Client: The target is a MIP18 family-like domain-containing protein from an unclassified Candidatus Omnitrophota bacterium, possibly just one domain of it.

Target sequence: MGTQLTREDVIAVAKQCFDPEIPVNIWDLGLIYDIDIPSGSDDVHIKMSLTSKACPAAQQIPEMLRSKLKVSGKTREIKIDLVFDPVWTPERISAEGKKKLGLLEE

My starting antibody Fv: VH: QVQLQQSGAELVKPGASVKISCKASGYSFDYSQMNWVKQRPGKGLEWIGQIRVLFDNVNYNGKFKGKATLTADKSSSTAYMQFSSLTSEDSAVYFCARSPLKKPSGDIYWGQGTTLTVSS VL: DIQMTQTTSSLSASLGDRVSISCRASQDIKKYLNWYQQKPDGTVKLLIHYASNLRSGVPSRFSGSGFGTDYSLTITNLEQEDIATYFCQQDKSRRWTFGAGTKLEIK

In silico complex, binder last:
């Protein structure tokens, strides 16, 4: 049993996980819809989406996130709900993500 | 498996408009860039512009800004280049070329080319 | 714009020869340099990306090298099918630029 995983810890790990086709991490891509860490719990509930249901490589992203969170040593159970409502759209991409994609004037 | 099928040759008069298509298959059309390149006989290759399909975001070579209009139709996986106010200087072969959003990559593919002849 | 220079416009060589084609960029392009072959029928194919990475299906007698501003394409054991024009192209920037091309002919 380690110190409790924080929302900031989950975000930091998500920033190390990348989409197979878009050169942006999954946090800046807006794929993380919700992070729920019940008070006093070692459990983490994550609701996330993918850029496409149909891309087999993208379907590996939830397990990549789970694995990286477990390496942190701070949690006992990670529940990841993969959802497609609302459908992911490019509007969910953060300002930093848009900058990396060259969609903002510098 | 990746194929870029361009529309057929065009013979048009000066001052007309033309729209060249490039139908894509075998890859994630939405998560890619479509480039357009001009080649006049005996000349090198000249980049016209690029559309990032997902964002409907276009970057033009300044030389072609106002002359060419790049669009894409996600539902048909087809990119388009429209020329206006054609002159004899626009007679050339035009290529579409797909590139991925991530670099570096060897996943760059070219269409077969579309010959445009502007004849007075 | 990043200018790409191929100073040799045409090359004449014999079957079995080794040839090299040079390409210079006006600024450091950090190996974001591609080589293309255009056959006489107009077909354009990528040979090499990222200066030295051979594309799948391209014969190993093609190779690329270079860094910074200076790059080269080498063809060994020249074959009849290698009659083509060879273009370098940078994709360091979103705006592609091409060398003027080098036409390879067999004596």
């Amino acid at each position: 049993m380690g110190t409790q995983l924080t929302r900031e810890d989950v975000i930091a790990v998500a920033k190390q996980c990348f989409d197979p086709e878009i050169p942006v991490n999954i946090w800046d891509l807006g794929l993380i819809y919700d992070i729920d860490i019940p008070s006093g719990s070692d459990d983490v509930h994550i609701k996330m989406s993918l850029t496409s249901k149909a891309c087999p490589a993208a379907q590996q992203i939830p397990e990549m996130l789970r694995s990286k969170l477990k390496v942190s040593g701070k949690t006992r159970e990670i529940k990841i709900d993969l959802v497609f409502d609302p459908v992911w759209t490019p509007e969910r991409i953060s300002a930093e993500g848009k900058k990396k994609l060259g969609l903002l004037e510098e | 498996q990746v194929q870029l099928q361009q529309s057929g040759a065009e013979l048009v008069k000066p001052g007309a408009s033309v729209k060249i298509s490039c139908k894509a298959s075998g890859y994630s059309f939405d998560y890619s860039q479509m480039n357009w390149v001009k080649q006049r006989p005996g000349k090198g290759l000249e980049w016209i512009g690029q559309i990032r399909v997902l964002f409907d975001n276009v970057n033009y070579n300044g030389k072609f800004k106002g002359k060419a209009t790049l669009t894409a139709d996600k539902s048909s996986s087809t990119a388009y280049m429209q020329f206006s106010s054609l002159t004899s200087e626009d007679s050339a072969v035009y290529f579409c070329a797909r590139s991925p959003l991530k670099k570096p990559s060897g996943d760059i593919y070219w269409g077969q080319g579309t010959t445009l002849t502007v004849s007075s | 714009d990043i200018q790409m220079t191929q100073t040799t416009s045409s090359l004449s060589a014999s079957l079995g020869d080794r040839v090299s084609i040079s390409c210079r960029a006006s600024q450091d392009i950090k190996k974001y340099l591609n080589w293309y072959q255009q056959k006489p029928d107009g077909t354009v194919k990528l040979l090499i990306h990222y200066a030295s990475n051979l594309r799948s299906g391209v014969p190993s007698r093609f190779s690329g090298s270079g860094f910074g501003t200076d790059y080269s394409l080498t063809i060994t054991n020249l074959e009849q099918e290698d009659i083509a024009t060879y273009f370098c192209q940078q994709d360091k920037s979103r705006r592609w630029t091409f060398g003027a091309g080098t036409k390879l002919e067999i004596k």

Where is the site?

Consultant: Mostly on target loops: D19 to P23, the stretch from T51 to P56, and W88, I93, G102, L103 and E106, with P90 and L101 in helices. Numbering runs sequentially along each chain, without an antibody scheme. Every structure and binding verdict here is computed rather than measured.

Client: The first step pairs VH S28F with K102L. S28 has no steady contact, while K102 hydrogen-bonds to the target's D19 backbone and lies against E21, I22 and P23. Gain, loss or no real change in binding?

Consultant: A predicted gain, making this the incumbent, the design to beat. VH F28 reaches target A54 and P56, L102 rests on target P23 and L101, and VH D30 gains a hydrogen bond to target S52. The new ring plausibly covers an unused nonpolar patch, but neither swap is isolated.

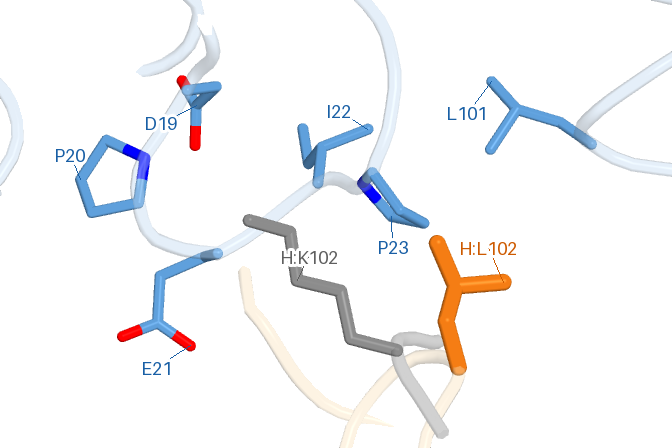
VH K102L near target D19 to P23 and L101, with the old side chain gray, the new one orange and the target blue. The close-ups each come from a single predicted structure, whose polar contacts are dashed; the text counts only contacts that most of the models share.

Client: VH Y31 now touches target E21, S52 and C55 and hydrogen-bonds to T51. Should I expect Y31K to boost binding?

Consultant: No, expect about the same, so the incumbent stays. The lysine forms salt bridges with target D19 and E21 and touches I22 and C55. Charge pairing may merely offset the lost ring and hydrogen bond.

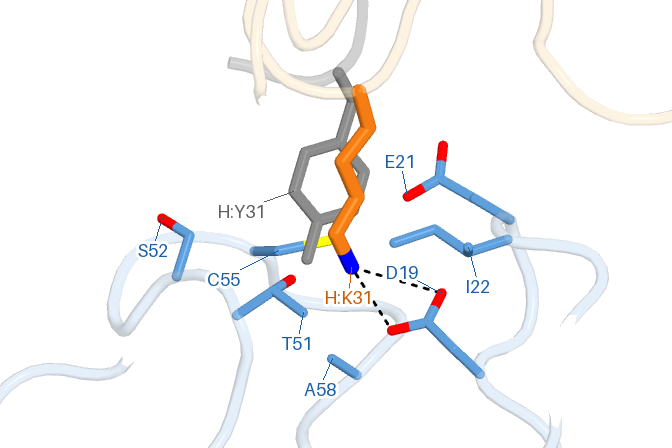
VH Y31K among target D19, E21, I22, T51 and C55.

Client: Evaluate VH L54P. That leucine nestles against target I22, T51 and W88.

Consultant: It probably underperforms the incumbent by a wide margin. No reliable binding arrangement emerges, so there are no new contacts to read. Proline likely removes the reach into that largely nonpolar spot, and may distort CDR-H2.

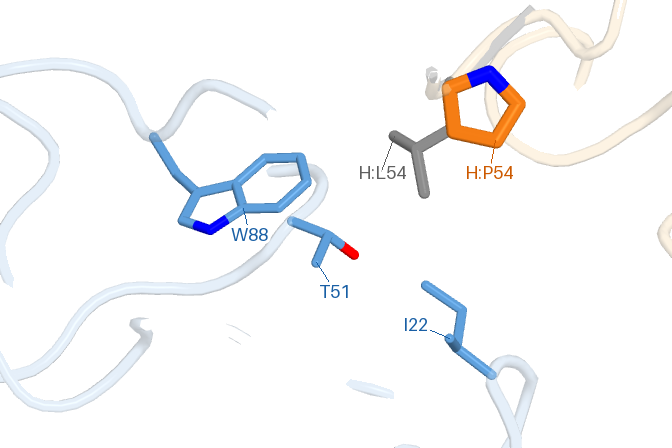
VH L54P overlaid on the earlier pose, beside target I22, T51 and W88.

Client: I'm thinking about VH N57F with L102K. N57 touches target L103, and L102 sits on target P23 and L101. Worth it?

Consultant: Probably, yes. A gain is predicted, and both swaps carry forward. VH F57 still meets target L103, while the restored K102 hydrogen-bonds to the target's P20 backbone and runs along P20 to P23. VH R52 also gains a bond to the target's G102 backbone. Phenylalanine should suit a leucine neighbor, and lysine offers both a greasy stem and a hydrogen-bond donor, so either could be responsible.

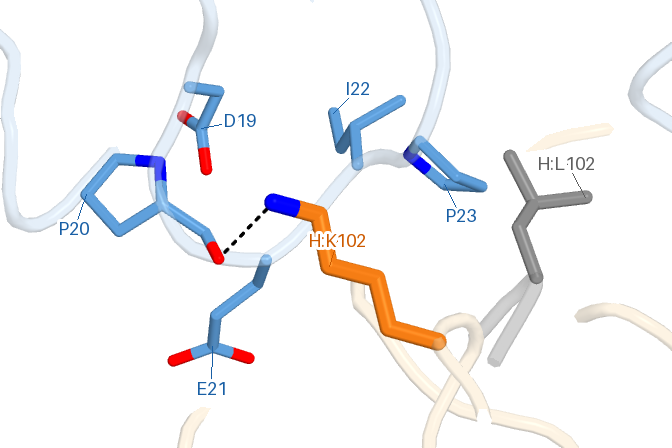
VH L102K beside target D19 to P23, with the old binder overlaid on the new pose.

Client: Say we put in VH F57V, shrinking the side chain on target L103. Gain, loss or no real change?

Consultant: No real change is predicted, and F57 stays. Valine keeps the same contact, suggesting that the ring is dispensable.

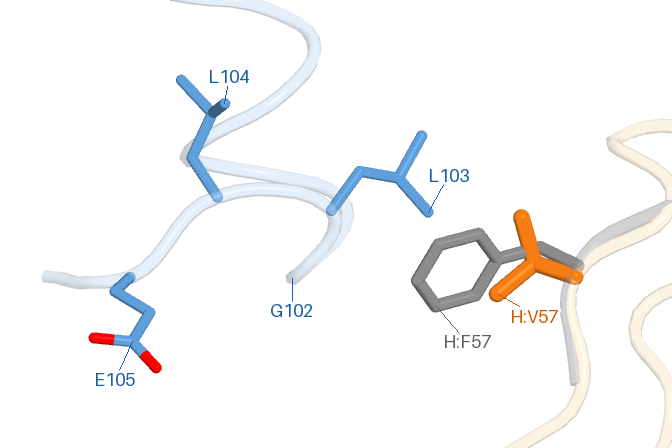
VH F57V near target G102, L103, L104 and E105.

Client: VH D30 now only grazes target S52, and VH L54 rests on target T51 and W88. Should I expect D30N with L54F to help?

Consultant: No, expect a steep decline, with no trustworthy complex modelled. Phenylalanine may be too bulky for the leucine's niche, though removing the aspartate's charge could contribute too.

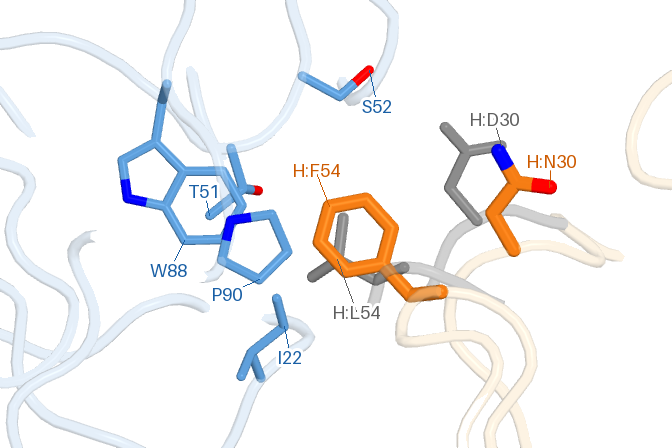
VH L54F and D30N near target I22, T51, S52, W88 and P90.

Client: How does VH L54I with L101Y compare? L54 has those same partners, and VH L101 just brushes target E21, I22 and P23.

Consultant: It probably underperforms the incumbent. VH Y101 settles onto target I22 and P23, but I54 only skims I22, T51 and S52 and no longer reaches W88. Branching closer to the backbone may spoil the fit, although the tyrosine could share the blame.

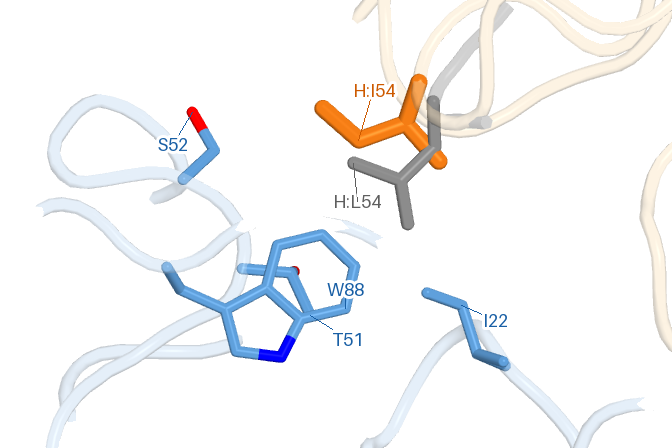
VH L54I beside target I22, T51, S52 and W88.

Client: What about VH F28L with D30Q? F28 covers target S52, A54, C55 and P56, and D30 hardly meets S52. Worth it?

Consultant: Probably not; binding is predicted to fall. VH Q30 gains a hydrogen bond to target S52, but L28 keeps only a faint touch on P56. My inference is that the bond cannot repay the lost aromatic coverage.

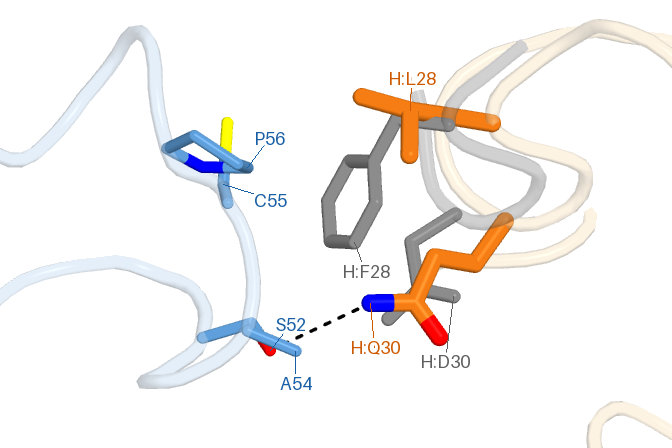
VH F28L and D30Q by target S52, A54, C55 and P56.

Client: Suppose we make VH F57H, again at the contact with target L103. Which way does binding go?

Consultant: The prediction is about level, so we keep F57. Histidine still leans on target L103, while VH R52 loses its bond to the target's G102 backbone. The position seems to accept a more polar ring as well.

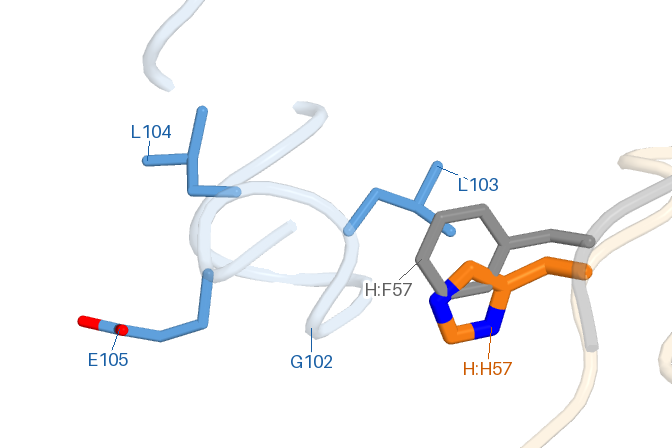
VH F57H near target G102 to E105.

Client: VH Y31 currently touches target E21, I22, C55 and P56 and hydrogen-bonds to T51, while VH Q33 has no lasting contact. Should I expect a boost from Y31K with Q33R?

Consultant: Yes, a boost is likely, and the pair joins the incumbent. VH K31 forms a salt bridge with target D19 and lies against E21, I22 and C55. R33 makes no steady contact. Extra positive charge may favor this acidic loop, but Y31K alone was neutral in an earlier background, so the credit stays unassigned.

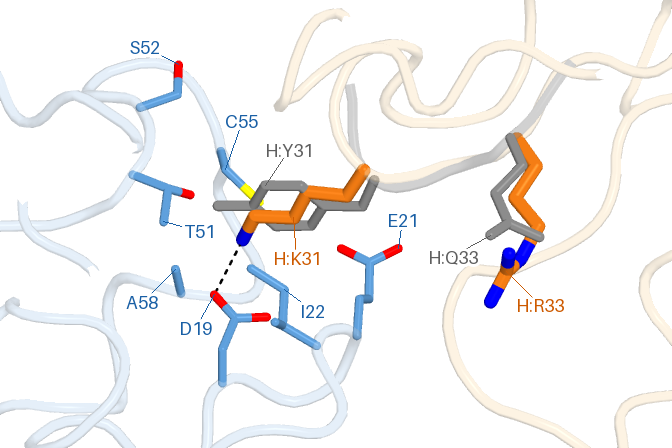
VH Y31K and Q33R, with target D19, E21, I22, T51 and C55.

Client: Evaluate VH F57M with K102M. F57 sits on target L103, and K102 bonds to the target's P20 backbone while lining P20 to P23.

Consultant: It probably falls far below the incumbent, with no dependable docking. Methionine cannot make the lysine's hydrogen bond, and VH 57 has been forgiving, so I suspect K102M. Yet leucine was workable at VH 102 earlier, so the lost bond is an incomplete explanation.

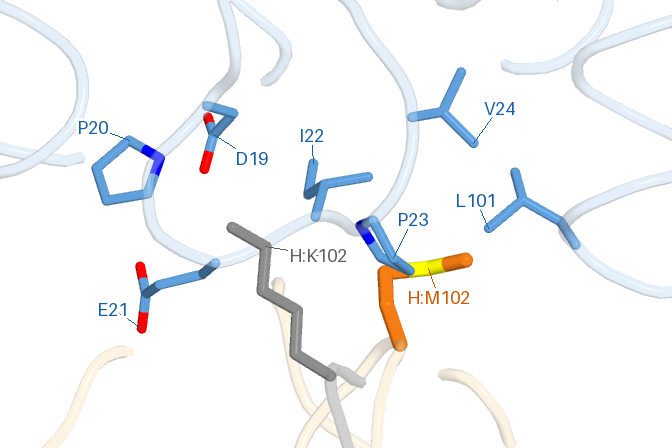
VH K102M overlaid on the earlier pose, near target D19 to V24 and L101.

Client: I'm considering VL R94Y, where the arginine lightly brushes target L101 and G102. Worth it?

Consultant: Probably not; weaker binding is predicted. The tyrosine finds no steady contact, although VH K102 adds a bond to the target's D19 backbone. The contacts say little about why; the arginine's charge may help from a distance.

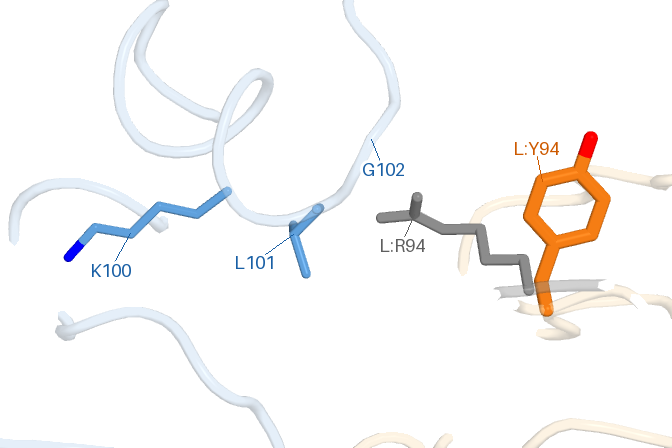
VL R94Y near target K100, L101 and G102.

Client: Say we introduce VH V53P, at a position with no steady target contact. Gain, loss or no real change?

Consultant: A computed gain, and it carries forward. The proline has no steady contact either. VH K102 picks up the target's D19 backbone, and VH F55 lets go of target P90. Those shifts hardly explain it; proline may hold CDR-H2 in a useful shape.

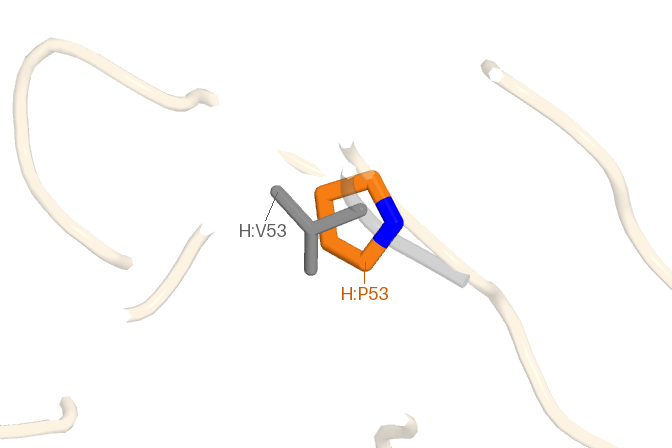
VH V53P, with no target residue close enough to draw.

Client: VH K102 now bonds to the backbone of target D19 and P20 and lies along P20 to P23. Should I expect K102E to improve binding?

Consultant: No, expect a severe drop, with no credible pose. Glutamate cannot donate hydrogen bonds to backbone carbonyls, and its charge is probably repelled by target D19 and E21.

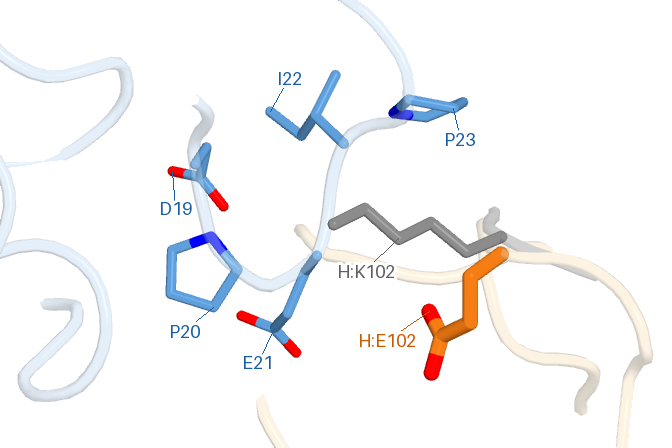
VH K102E overlaid on the earlier pose, beside target D19 to P23.

Client: Assess VH L54R with F55Y. L54 contacts target T51 and W88, and F55 contacts target I93, L101 and L103.

Consultant: It probably trails the incumbent badly, and the model cannot place it convincingly. Both swaps bring polar groups to largely nonpolar surfaces, where shedding water is likely costly. Either could be at fault.

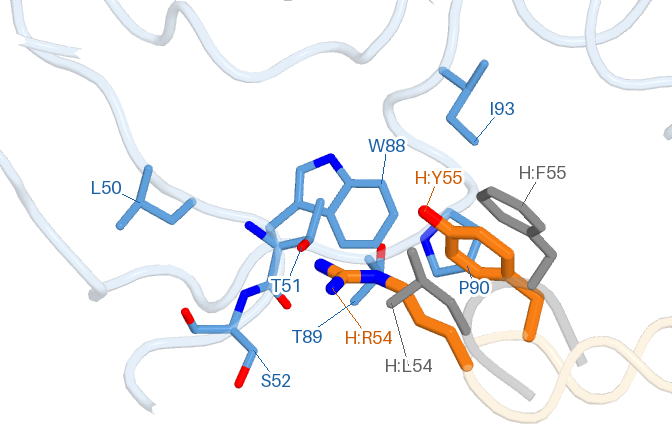
VH F55Y and L54R overlaid on the earlier pose, near target T51, W88, P90 and I93.

Client: VH K31 has salt bridges to target D19 and E21 and touches I22 and C55. Is K31H worth it?

Consultant: Probably, yes. Stronger binding is predicted, making this the incumbent. Histidine gives up the salt bridges, hydrogen-bonds to target E21 and T51, and still lies against E21 and I22. VH F28 also regains target P56. A compact polar ring linking two target loops seems to fit better than a flexible charge.

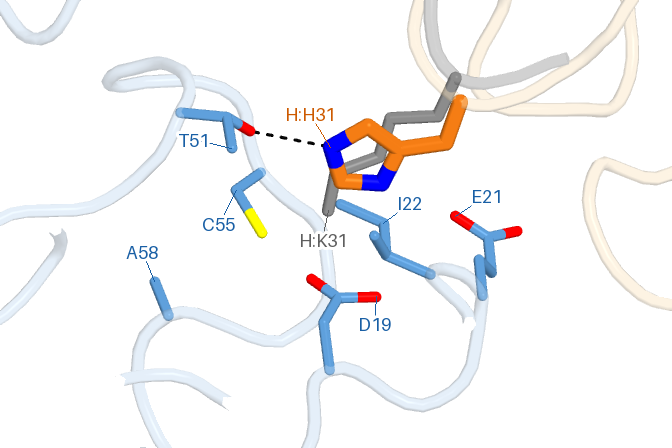
VH K31H among target D19, E21, I22, T51 and C55.

Client: Suppose we combine VH H31Y with G106K. H31 has those bonds to target E21 and T51, and G106 has no steady contact. Gain, loss or no change?

Consultant: A large predicted loss. VH Y31 touches target E21, S52 and C55 and bonds to T51 and the S52 backbone, but drops the E21 bond, and VH F28 leaves target P56. K106 finds no steady partner. Tyrosine was workable before, so replacing glycine may strain CDR-H3, though this pairing cannot establish that.

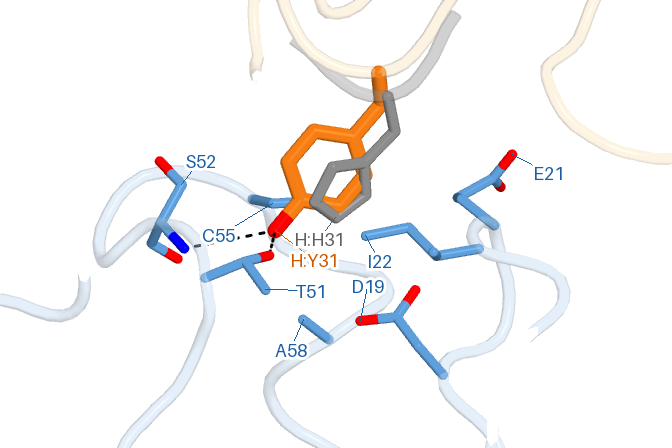
VH H31Y among target D19, E21, I22, T51, S52 and C55.

Client: Which design comes out best overall?

Consultant: The incumbent from the K31H step, predicted to bind far better than the start, with a confidently modelled interface. It carries VH S28F, Y31H, Q33R, V53P and N57F, with K102 restored and VL unchanged.

Its sequence: VH: QVQLQQSGAELVKPGASVKISCKASGYFFDHSRMNWVKQRPGKGLEWIGQIRPLFDFVNYNGKFKGKATLTADKSSSTAYMQFSSLTSEDSAVYFCARSPLKKPSGDIYWGQGTTLTVSS VL: DIQMTQTTSSLSASLGDRVSISCRASQDIKKYLNWYQQKPDGTVKLLIHYASNLRSGVPSRFSGSGFGTDYSLTITNLEQEDIATYFCQQDKSRRWTFGAGTKLEIK

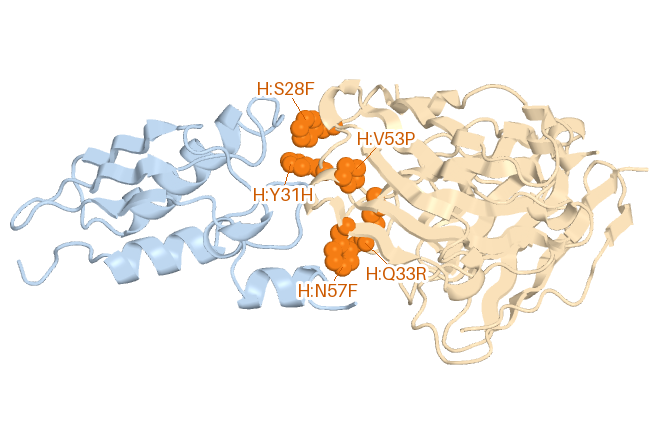
The final complex, with the target pale blue, the binder pale orange and side chains that differ from the start as orange spheres.

Client: So what does this target want from a binder?

Consultant: The predictions favor nonpolar cover at several patches: an aromatic ring at VH 28 over target A54, C55 and P56, leucine at VH 54 against target T51 and W88, and phenylalanine at VH 55 on target I93, L101 and L103. VH 57, also on target L103, does about equally well with phenylalanine, valine or histidine.

They also favor hydrogen-bond partners: histidine at VH 31 for target E21 and T51, lysine at VH 102 for the target's P20 backbone, and arginine at VH 52 for the target's L101 and G102 backbone. With little or no direct contact, proline at VH 53 and arginine at VL 94 are preferred too.

Avoid negative charge at VH 102 and proline at VH 54. Other replacements for VH L54, a smaller residue at VH 28, tyrosine at VH 55 and lysine at VH 106 are also suspect, though each loses only in combination with another swap.